A binder at this site on large ribosomal subunit protein mL53, from Hyloidea, has to satisfy several kinds of chemistry at once. A helix presents opposite charges beside a leucine, neighbouring strands expose aliphatic side chains, and a proline-containing loop offers both nonpolar surface and backbone hydrogen-bonding groups.

Target sequence: MAAAKGMNVVLKSVRSISVRLCPLRPNVQSTREFLEVINIKKIRTTNTNCKIDVDVRHDNSEPVVDILFGDGERLVIKSENVTCKEMLAKLSAVCSTKDQQAKEKK

Starting nanobody sequence: QVQLQESGGGLVQAGGSLRLSCATSTHASSFDFVAWFRQAPGKEREFVAVLDVTISAKDYANSVKNRFTISRDNAKNTVYLQMNSLKPEDTAVYYCAAIPPGGSNSASPFDFNWGQGTQVTVSS

In silico complex, binder last:
């Protein structure tokens, strides 16, 4: 959990996060770590309406993180070869952009 | 190390029920998933069910859907497989396995922490 302690992720613009993984397939640890981080109370309380769903499978399918934003845009990460830090950095970057855009509207 | 002990197997008539138990020797989780597999004579070990022990998300092989239920008793560190409407085709040695956070190793598939197995025999 060392990578999770410094993360400053705000889920204000996120409607839902769906995580799909198959434990019978290799390279699911980063996807599982990502799931653990976004479920930390500090992060969950940034948007209590954000729905987080986990779909555990046995079909040898690759892990996927599917993020739906409030504006209808989607970020889909095929996470097999992506680190938890990289996924959080990408999510944080998109969230920051959307938060800035919302601030600029009057 | 995680040590797993299966119990609850036995002889049962077709249409009957059994409940298998998988007890773990450690309370601190070094694994994220517990799965049941089975192996019939002359066949390869096949997947039956999997449980994410933290989130309680579950999946089942198609052949056992709606007949088997995987569950966990958090107080006892025990994972169960409730087997209903048993068929002769369910006859096998049933194994539980602890699956680490990284999942299966691509170089060594199913290199999990396995229990010793419990025999289930379903007579017609």
């Amino acid at each position: 959990m060392a990578a999770a302690k410094g993360m400053n992720v705000v889920l204000k613009s996120v409607r839902s996060i769906s995580v799909r993984l198959c434990p019978l397939r290799p390279n699911v640890q980063s996807t599982r770590e990502f799931l653990e981080v976004i479920n930390i109370k500090k992060i969950r309380t940034t948007n209590t309406n954000c729905k987080i769903d986990v779909d555990v499978r046995h079909d040898n399918s690759e892990p996927v993180v599917d993020i739906l934003f409030g504006d209808g845009e989607r970020l889909v990460i095929k996470s097999e070869n992506v680190t938890c830090k990289e996924m959080l950095a990408k999510l944080s970057a998109v969230c920051s952009t959307k938060d800035q855009q919302a601030k600029e509207k009057k | 190390q995680v040590q797993l002990q299966e119990s609850g197997g036995g002889l049962v008539q077709a249409g009957g029920s059994l409940r298998l138990s998988c007890a773990t020797s450690t309370h601190a989780s070094s694994f994220d998933f517990v799965a049941w597999f089975r192996q019939a004579p002359g066949k390869e070990r096949e997947f039956v069910a999997v449980l994410d022990v933290t989130i309680s998300a579950k999946d089942y092989a198609n052949s056992v859907k709606n007949r088997f239920t995987i569950s966990r008793d958090n107080a006892k560190n025990t994972v169960y497989l409730q087997m209903n409407s048993l068929k002769p085709e369910d006859t096998a040695v049933y194994y539980c396995a602890a699956i680490p956070p990284g999942g299966s190793n691509s170089a060594s598939p199913f290199d999990f922490n396995w229990g010793q197995g419990t025999q289930v025999t379903v007579s017609s």

All structures and binding outcomes described here come from computation rather than measurement. Residues are numbered sequentially along each chain, not by an antibody scheme. Mutations are always in the binder, and each candidate is made from and compared with the current lead, initially the starting nanobody.

## Candidate 1: position 54

Threonine 54, in CDR2, is mutated to serine. The threonine only grazes target Arg32. The mutation leaves predicted affinity about as it is, and is not kept. Ser54 forms a hydrogen bond to that arginine, but an exposed bond of this kind may gain little over bonding to water.

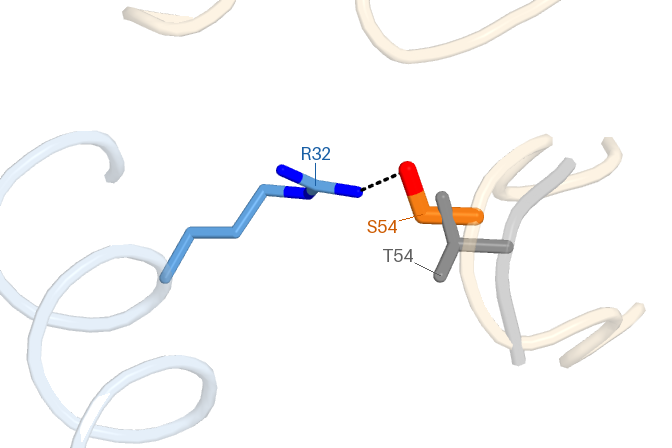
Threonine 54 to serine beside target Arg32, with the old side chain in gray, the new one in orange and the target in blue. These views use one predicted model apiece and draw its polar contacts as dashes; only those that persist from model to model count as bonds in the text.

## Candidate 2: position 102

Glycine 102, in CDR3, is mutated to tyrosine. The glycine makes backbone-to-backbone hydrogen bonds with target Asn27 and Val28. Against the current lead, this variant's computed binding is worse, and it is dropped. No reliable pose emerges, so its contacts are unknown. The loop may need glycine's small size or conformational freedom here.

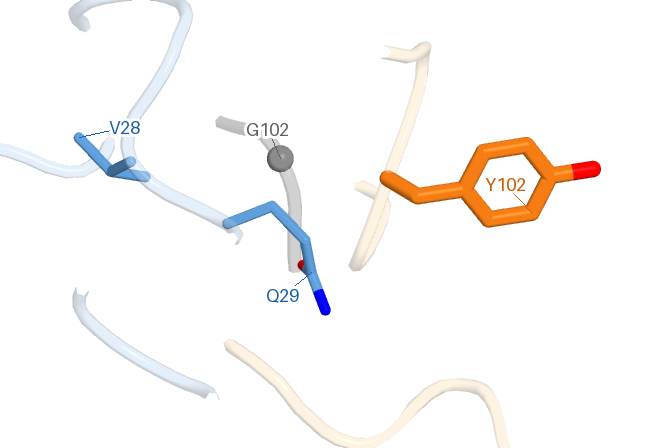
Glycine 102 to tyrosine, with target Val28 and Gln29.

## Candidate 3: position 55

Isoleucine 55, in CDR2, is mutated to phenylalanine. The isoleucine rests against target Leu35 and Val54. The binder with Phe55 is predicted to outbind the current lead by a wide margin, and replaces it. The ring keeps both contacts and also reaches target Arg32, Glu36 and Asn39. It probably covers the hydrophobic patch between helix and strand more fully than isoleucine can.

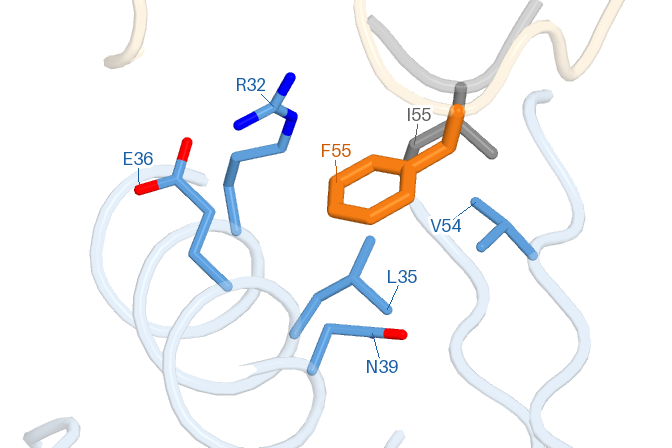
Isoleucine 55 to phenylalanine, with target Arg32, Leu35, Glu36, Asn39 and Val54.

## Candidate 4: positions 33, 52 and 112

The mutations are phenylalanine 33 to valine (CDR1), aspartate 52 to leucine (CDR2) and phenylalanine 112 to leucine (CDR3). Phe33 contacts target Leu21 and Pro23, Asp52 forms a salt bridge with target Arg32, and Phe112 lies against target Leu24. Together the mutations benefit predicted binding, and all three enter the current lead.

The pose shifts. Val33 retains target Pro23, Leu52 meets target Arg32 and Val56, and Leu112 just brushes target Leu24. Binder Ala35 and Val50 now settle against that leucine, with Val50 also reaching target Pro23, while binder Phe47 loses the leucine and Phe55 loses the arginine. Closer nonpolar packing may outweigh the lost salt bridge, although no single mutation can be credited.

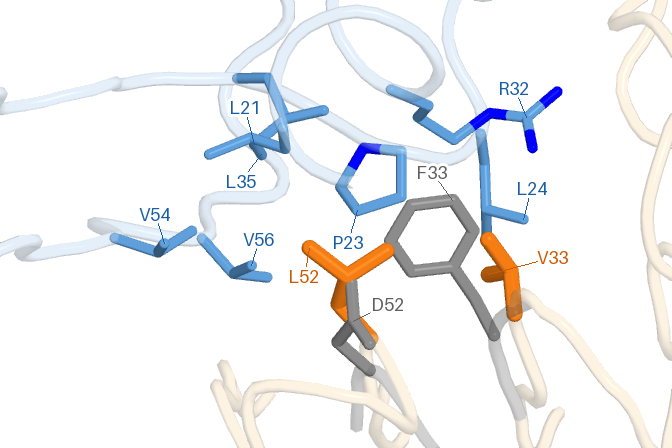
Phenylalanine 33 to valine and aspartate 52 to leucine, with target residues including Pro23, Leu24, Arg32 and Val56.

## Candidate 5: positions 28, 99 and 101

Alanine 28 (CDR1) and isoleucine 99 (CDR3) are each mutated to leucine, and proline 101 (CDR3) to lysine. Only Ile99 touches the target, lightly, at Pro23, Leu24 and Arg32. This binder is expected to hold the target about as well as the current lead, which stays.

Leu28 makes no steady contact, Leu99 skims target Arg32, and Lys101 forms a salt bridge with target Glu36. Binder Gly103 and Asn105 each lose a hydrogen bond, which may offset the new charge pair.

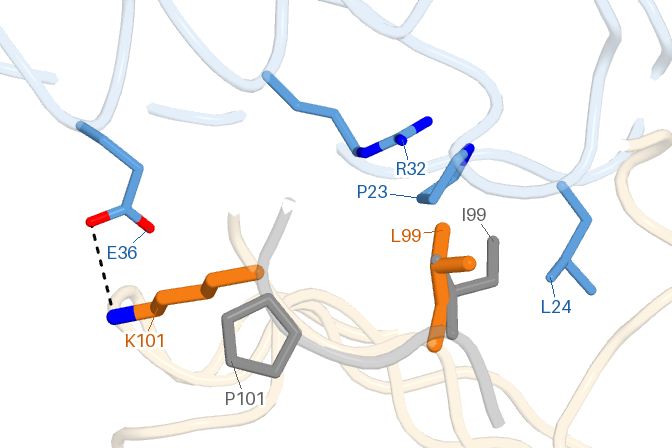
Isoleucine 99 to leucine and proline 101 to lysine, with target Pro23, Leu24, Arg32 and Glu36.

## Candidate 6: positions 54, 103 and 106

Threonine 54 is mutated to serine, glycine 103 to alanine and serine 106 to asparagine. In the current lead, Thr54 hydrogen-bonds to target Glu36, the Gly103 backbone bonds to target Arg32, and Ser106 grazes target Pro26. Following these mutations, modelled binding is essentially unaltered, and none is kept.

Ser54 loses its partner, Ala103 preserves the backbone bond, and Asn106 brushes target Asn27. The hydrogen bond from position 54 appears dispensable.

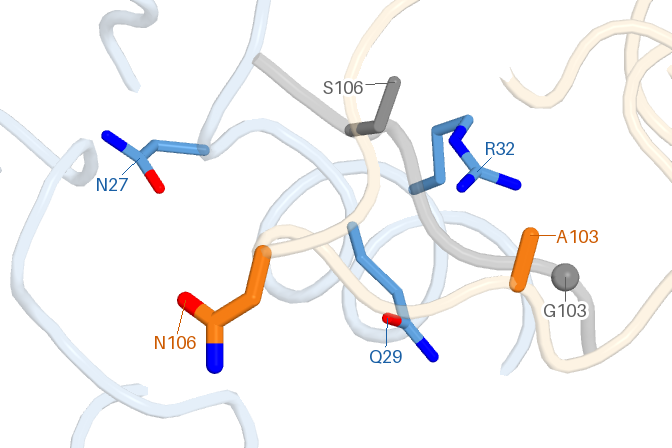
Glycine 103 to alanine and serine 106 to asparagine, with target Asn27, Gln29 and Arg32.

## Candidate 7: positions 54, 57 and 107

The mutations are threonine 54 to serine, alanine 57 to methionine and alanine 107 to serine. Thr54 bonds to target Glu36, Ala57 in CDR2 sits against target Val54 and Val56, and Ala107 in CDR3 lightly touches target Pro26. The combination greatly weakens predicted affinity and is discarded.

Ser54 only grazes the glutamate, Met57 meets the same two valines, and Ser107 has no steady contact. Since Ser54 is tolerated in candidates 1 and 6, suspicion falls on the other two mutations. Methionine may be too long to fit comfortably against the strand, but the contacts do not establish this.

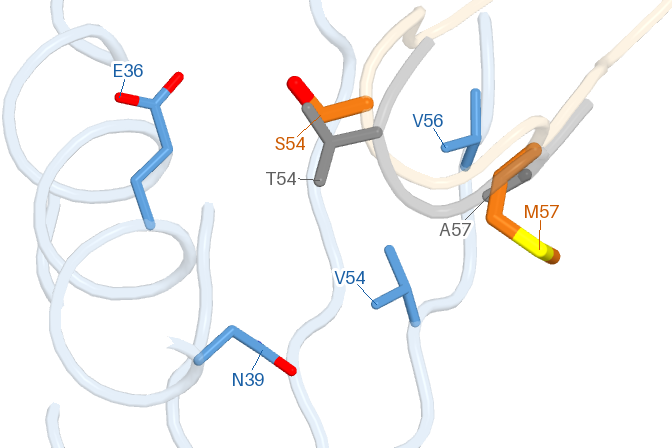
Alanine 57 to methionine and threonine 54 to serine, with target Glu36, Asn39, Val54 and Val56.

## Candidate 8: positions 32, 100 and 109

Aspartate 32 (CDR1) is mutated to alanine, proline 100 to leucine and proline 109 to glutamate (both CDR3). Asp32 pairs with target Arg32 but also lies near the like-charged target Glu36. Pro100 has no steady contact, and Pro109 skims target Leu24. Computed binding is judged roughly equivalent to that of the current lead, which is retained.

Ala32 and Leu100 make no lasting contact, Glu109 still skims the leucine, and binder Gly103 and Asn105 lose hydrogen bonds. Removing the aspartate may cancel an attraction and a repulsion together.

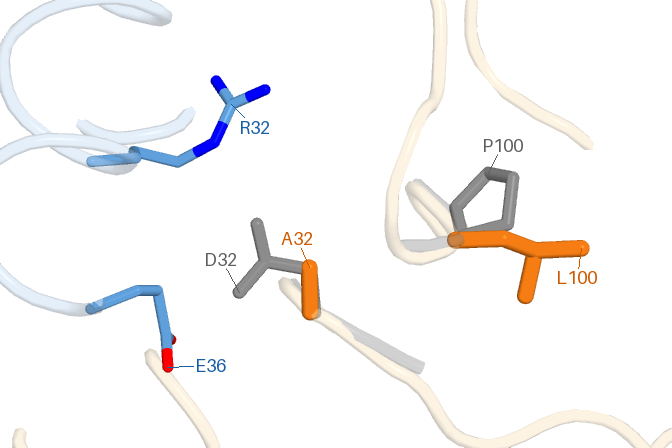
Aspartate 32 to alanine and proline 100 to leucine, with target Arg32 and Glu36.

## Candidate 9: positions 101, 109 and 110

In CDR3, prolines 101 and 109 are each mutated to lysine, and phenylalanine 110 to valine. Of these, only Pro109 touches the target, marginally, at Leu24. The resulting binder is predicted to outbind the current lead and takes its place, with all three mutations.

Lys101 forms a salt bridge with target Glu36, Lys109 has no steady partner, and Val110 rests on target Pro26. Binder Asn105 gains contacts with target Asn27 and Val28, and framework Phe47 regains target Leu24. The same salt bridge brings no net gain in candidate 5, so the benefit may depend on how the whole loop settles.

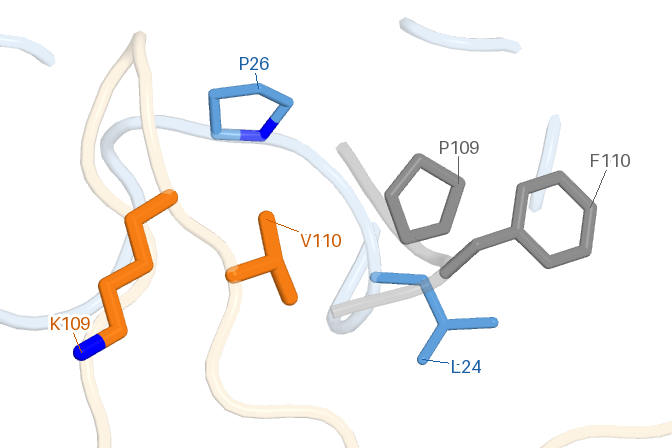
Phenylalanine 110 to valine and proline 109 to lysine, with target Leu24 and Pro26 and the old binder superposed on the new pose.

## Candidate 10: position 55

Phenylalanine 55 is mutated to glutamate. The ring now contacts target Leu35, Asn39, Ile52 and Val54. For predicted binding the mutation is very harmful, and it is rejected. Glu55 retains only the leucine and valine. It covers less of the patch and probably pays to move its charge out of water onto a nonpolar surface.

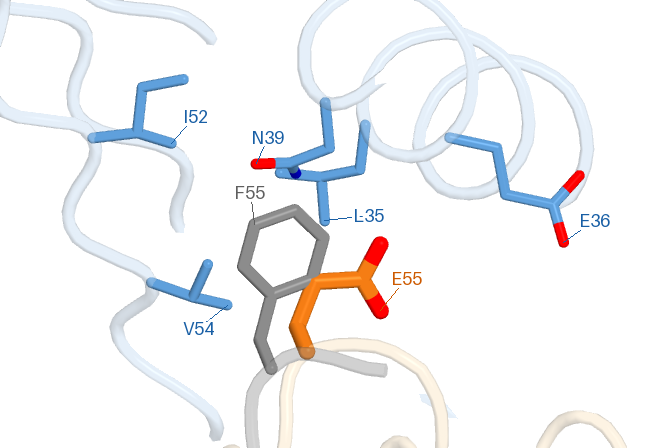
Phenylalanine 55 to glutamate, with target Leu35, Glu36, Asn39, Ile52 and Val54.

## Candidate 11: positions 52, 103 and 105

The mutations are leucine 52 to phenylalanine, glycine 103 to serine and asparagine 105 to tyrosine. Leu52 contacts target Val56, and the Gly103 backbone bonds to target Arg32. Asn105 hydrogen-bonds to target Arg32 and the backbone of Pro23, Arg25 and Asn27, while lying against Pro26, Val28 and Gln29. This binder is expected to hold the target far less well than the current lead, and is set aside.

Phe52 touches more of the target, adding Arg32, Leu35 and Val54, and the Ser103 backbone bonds to target Gln29 instead of Arg32. Tyr105 keeps only the bond to target Arg25 and leans on Gln29 and Arg32. Either new ring could be crowding the interface.

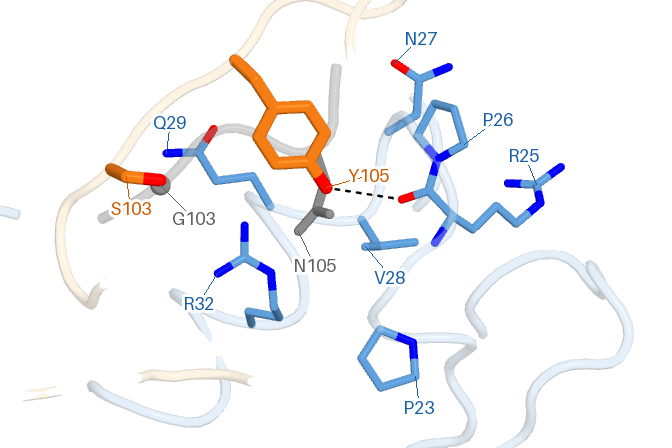
Asparagine 105 to tyrosine and glycine 103 to serine, with target Pro23, Arg25 through Gln29, and Arg32, the old binder superposed on the new pose.

## Candidate 12: position 35

Alanine 35, which lies against target Leu24, is mutated to methionine. Following this mutation, modelled binding is reduced, so alanine stays. Met35 still touches the leucine, but binder Phe47 and Val50 lose it, and Val50 also loses target Pro23. The longer side chain seems to prop the target loop away from its other partners.

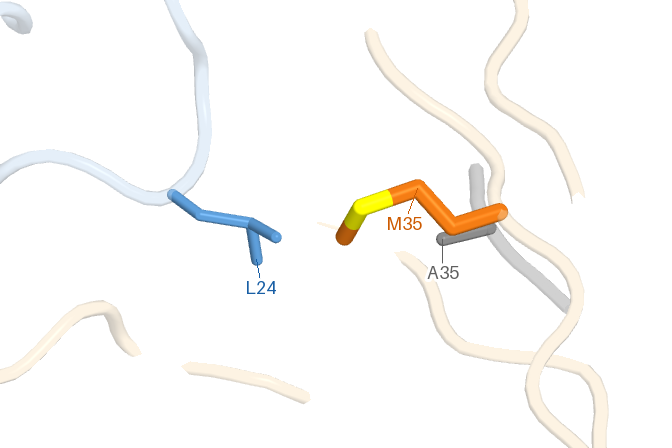
Alanine 35 to methionine, with target Leu24.

## Candidate 13: positions 58, 99 and 105

Lysine 58 and isoleucine 99 are each mutated to arginine, and asparagine 105 to serine. Lys58 grazes target Val56, Ile99 grazes target Pro23, Leu24 and Arg32, and Asn105 holds its network along the target loop. Predicted affinity stays about as it is, and the mutations are not adopted.

Arg58 remains marginal, and Ser105 makes no steady contact. Arg99 takes over the bonds to the backbone of target Pro23 and Arg25, possibly compensating, although it sits against the like-charged target Arg32.

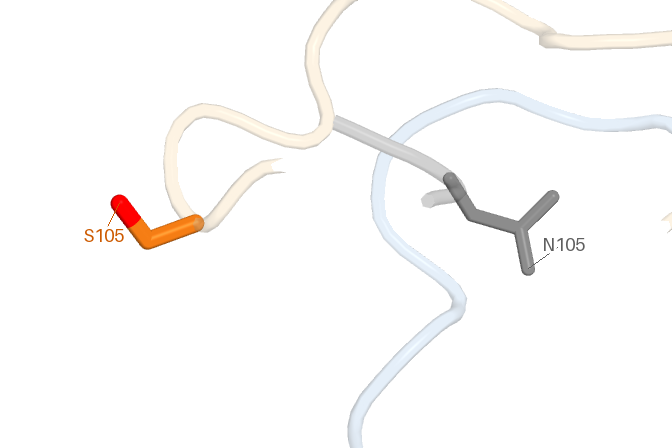
Asparagine 105 to serine, with the old binder superposed on the new pose and no target residue near enough to draw.

## Candidate 14: positions 59, 103 and 105

The mutations are aspartate 59 to threonine, glycine 103 to phenylalanine and asparagine 105 to serine. Asp59, in CDR2, contacts target Val56 and Arg57 and bonds to the backbone of His58. Gly103 and Asn105 both bond to target Arg32, and the asparagine also grips the target loop. Computed binding is judged comparable to that of the current lead, which stands.

Thr59 keeps the packing without the hydrogen bond, Phe103 reaches target Met1 and Glu33, and Ser105 again disengages. Either the new ring compensates, or the Asn105 network is worth less than its extent suggests.

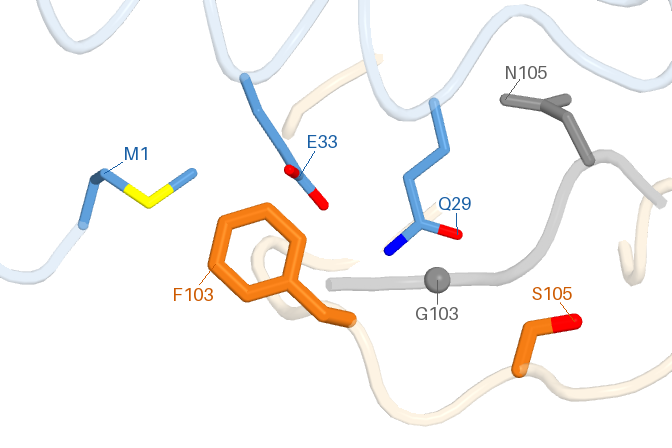
Asparagine 105 to serine and glycine 103 to phenylalanine, with target Met1, Gln29 and Glu33 and the old binder superposed on the new pose.

## Candidate 15: positions 35, 55 and 105

Alanine 35 is mutated to serine, phenylalanine 55 to isoleucine and asparagine 105 to tryptophan. The original residues contact target Leu24, the patch around target Leu35, and the target loop, respectively. This binder is predicted to fall far short of the current lead, and is dropped.

Ser35 still meets the leucine, Ile55 loses target Asn39 and Ile52, and Trp105 engages only target Gln29 and Arg32. Given candidate 3, losing the ring at position 55 is a likely cause, though the other mutations may contribute.

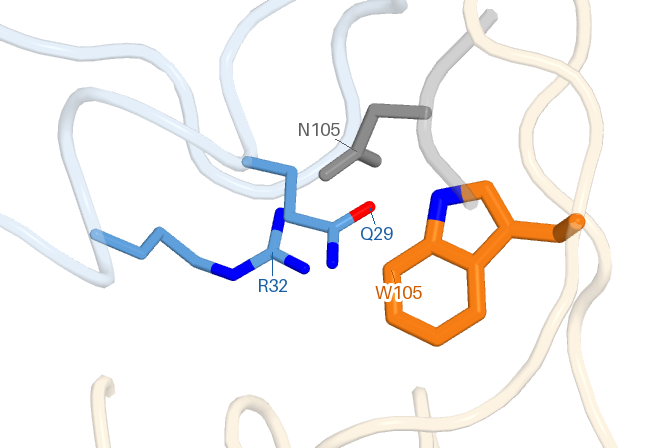
Asparagine 105 to tryptophan, with target Gln29 and Arg32 and the old binder superposed on the new pose.

## Candidate 16: positions 33, 103 and 105

The mutations are valine 33 to phenylalanine, glycine 103 to serine and asparagine 105 to proline. Val33 rests on target Pro23, while Gly103 and Asn105 supply hydrogen bonds to target Arg32 and, for the asparagine, the loop backbone. The combination harms predicted binding and is not kept.

Ser103 and Pro105 make no steady contact. Phe33 adds target Leu24 and Arg32, but binder Ala35 and Val50 lose that leucine, echoing candidate 12. Bulk at position 33 may disturb this packing, or proline may distort CDR3.

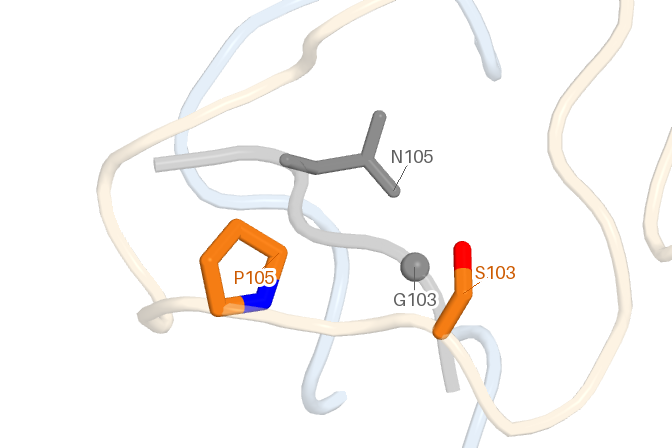
Asparagine 105 to proline and glycine 103 to serine, with the old binder superposed on the new pose and no target residue near enough to draw.

## Candidate 17: position 32

Aspartate 32 alone is mutated to alanine. The aspartate forms a salt bridge with target Arg32, close to target Glu36. The variant is expected to bind about as well as the current lead, which is unchanged. Ala32 still touches the arginine, and binder Leu52 now does too. As in candidate 8, the salt bridge seems to offer little net benefit beside a repelling glutamate.

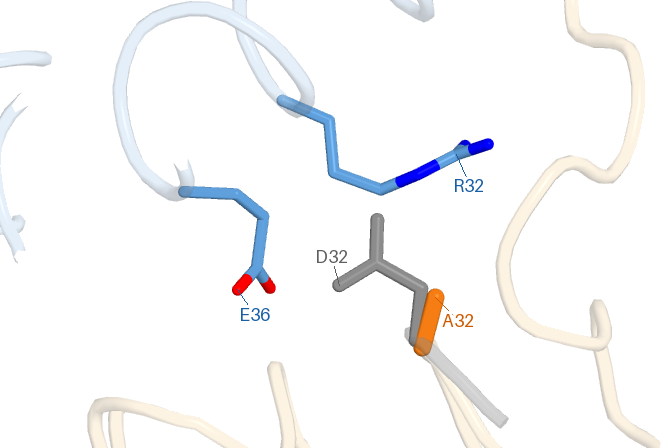
Aspartate 32 to alanine, with target Arg32 and Glu36.

## The resulting design and its site

The best design overall is candidate 9, which carries Val33, Leu52, Phe55, Lys101, Lys109, Val110 and Leu112. It is predicted to bind far better than the starting nanobody, with a confidently modelled interface.

Final sequence: QVQLQESGGGLVQAGGSLRLSCATSTHASSFDVVAWFRQAPGKEREFVAVLLVTFSAKDYANSVKNRFTISRDNAKNTVYLQMNSLKPEDTAVYYCAAIPKGGSNSASKVDLNWGQGTQVTVSS

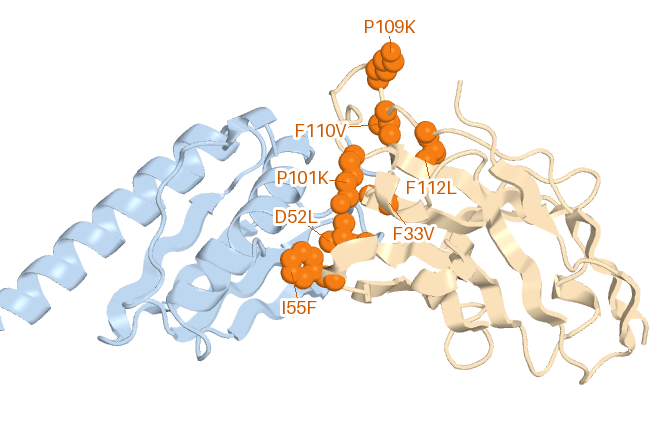
The final complex, with the target in pale blue, the binder in pale orange and side chains that differ from the start as orange spheres.

The predictions most clearly favor an aromatic ring at binder position 55, covering target Leu35, Asn39, Ile52 and Val54; isoleucine and glutamate both serve much less well. They also favor close nonpolar packing around target Pro23 and Leu24, supplied by binder Val33, Ala35 and Val50 with framework Phe37 and Phe47. Binder Leu52 and Ala57 cover the strand at target Val56, and Val110 meets target Pro26, although these are never tested singly.

Polar contacts appear more negotiable. Lysine at binder position 101 complements target Glu36 but has no demonstrated benefit alone, and interactions from binder Asp32, Thr54 and Asn105 can be lost at little predicted cost in the combinations tried.

The predictions argue against negative charge at binder position 55, a long side chain at 35 and, as tested in the starting design, tyrosine in place of glycine at 102. Added bulk at 33, 52 and 57, and large rings or proline at 105, are also suspect, but only on the evidence of combined mutations.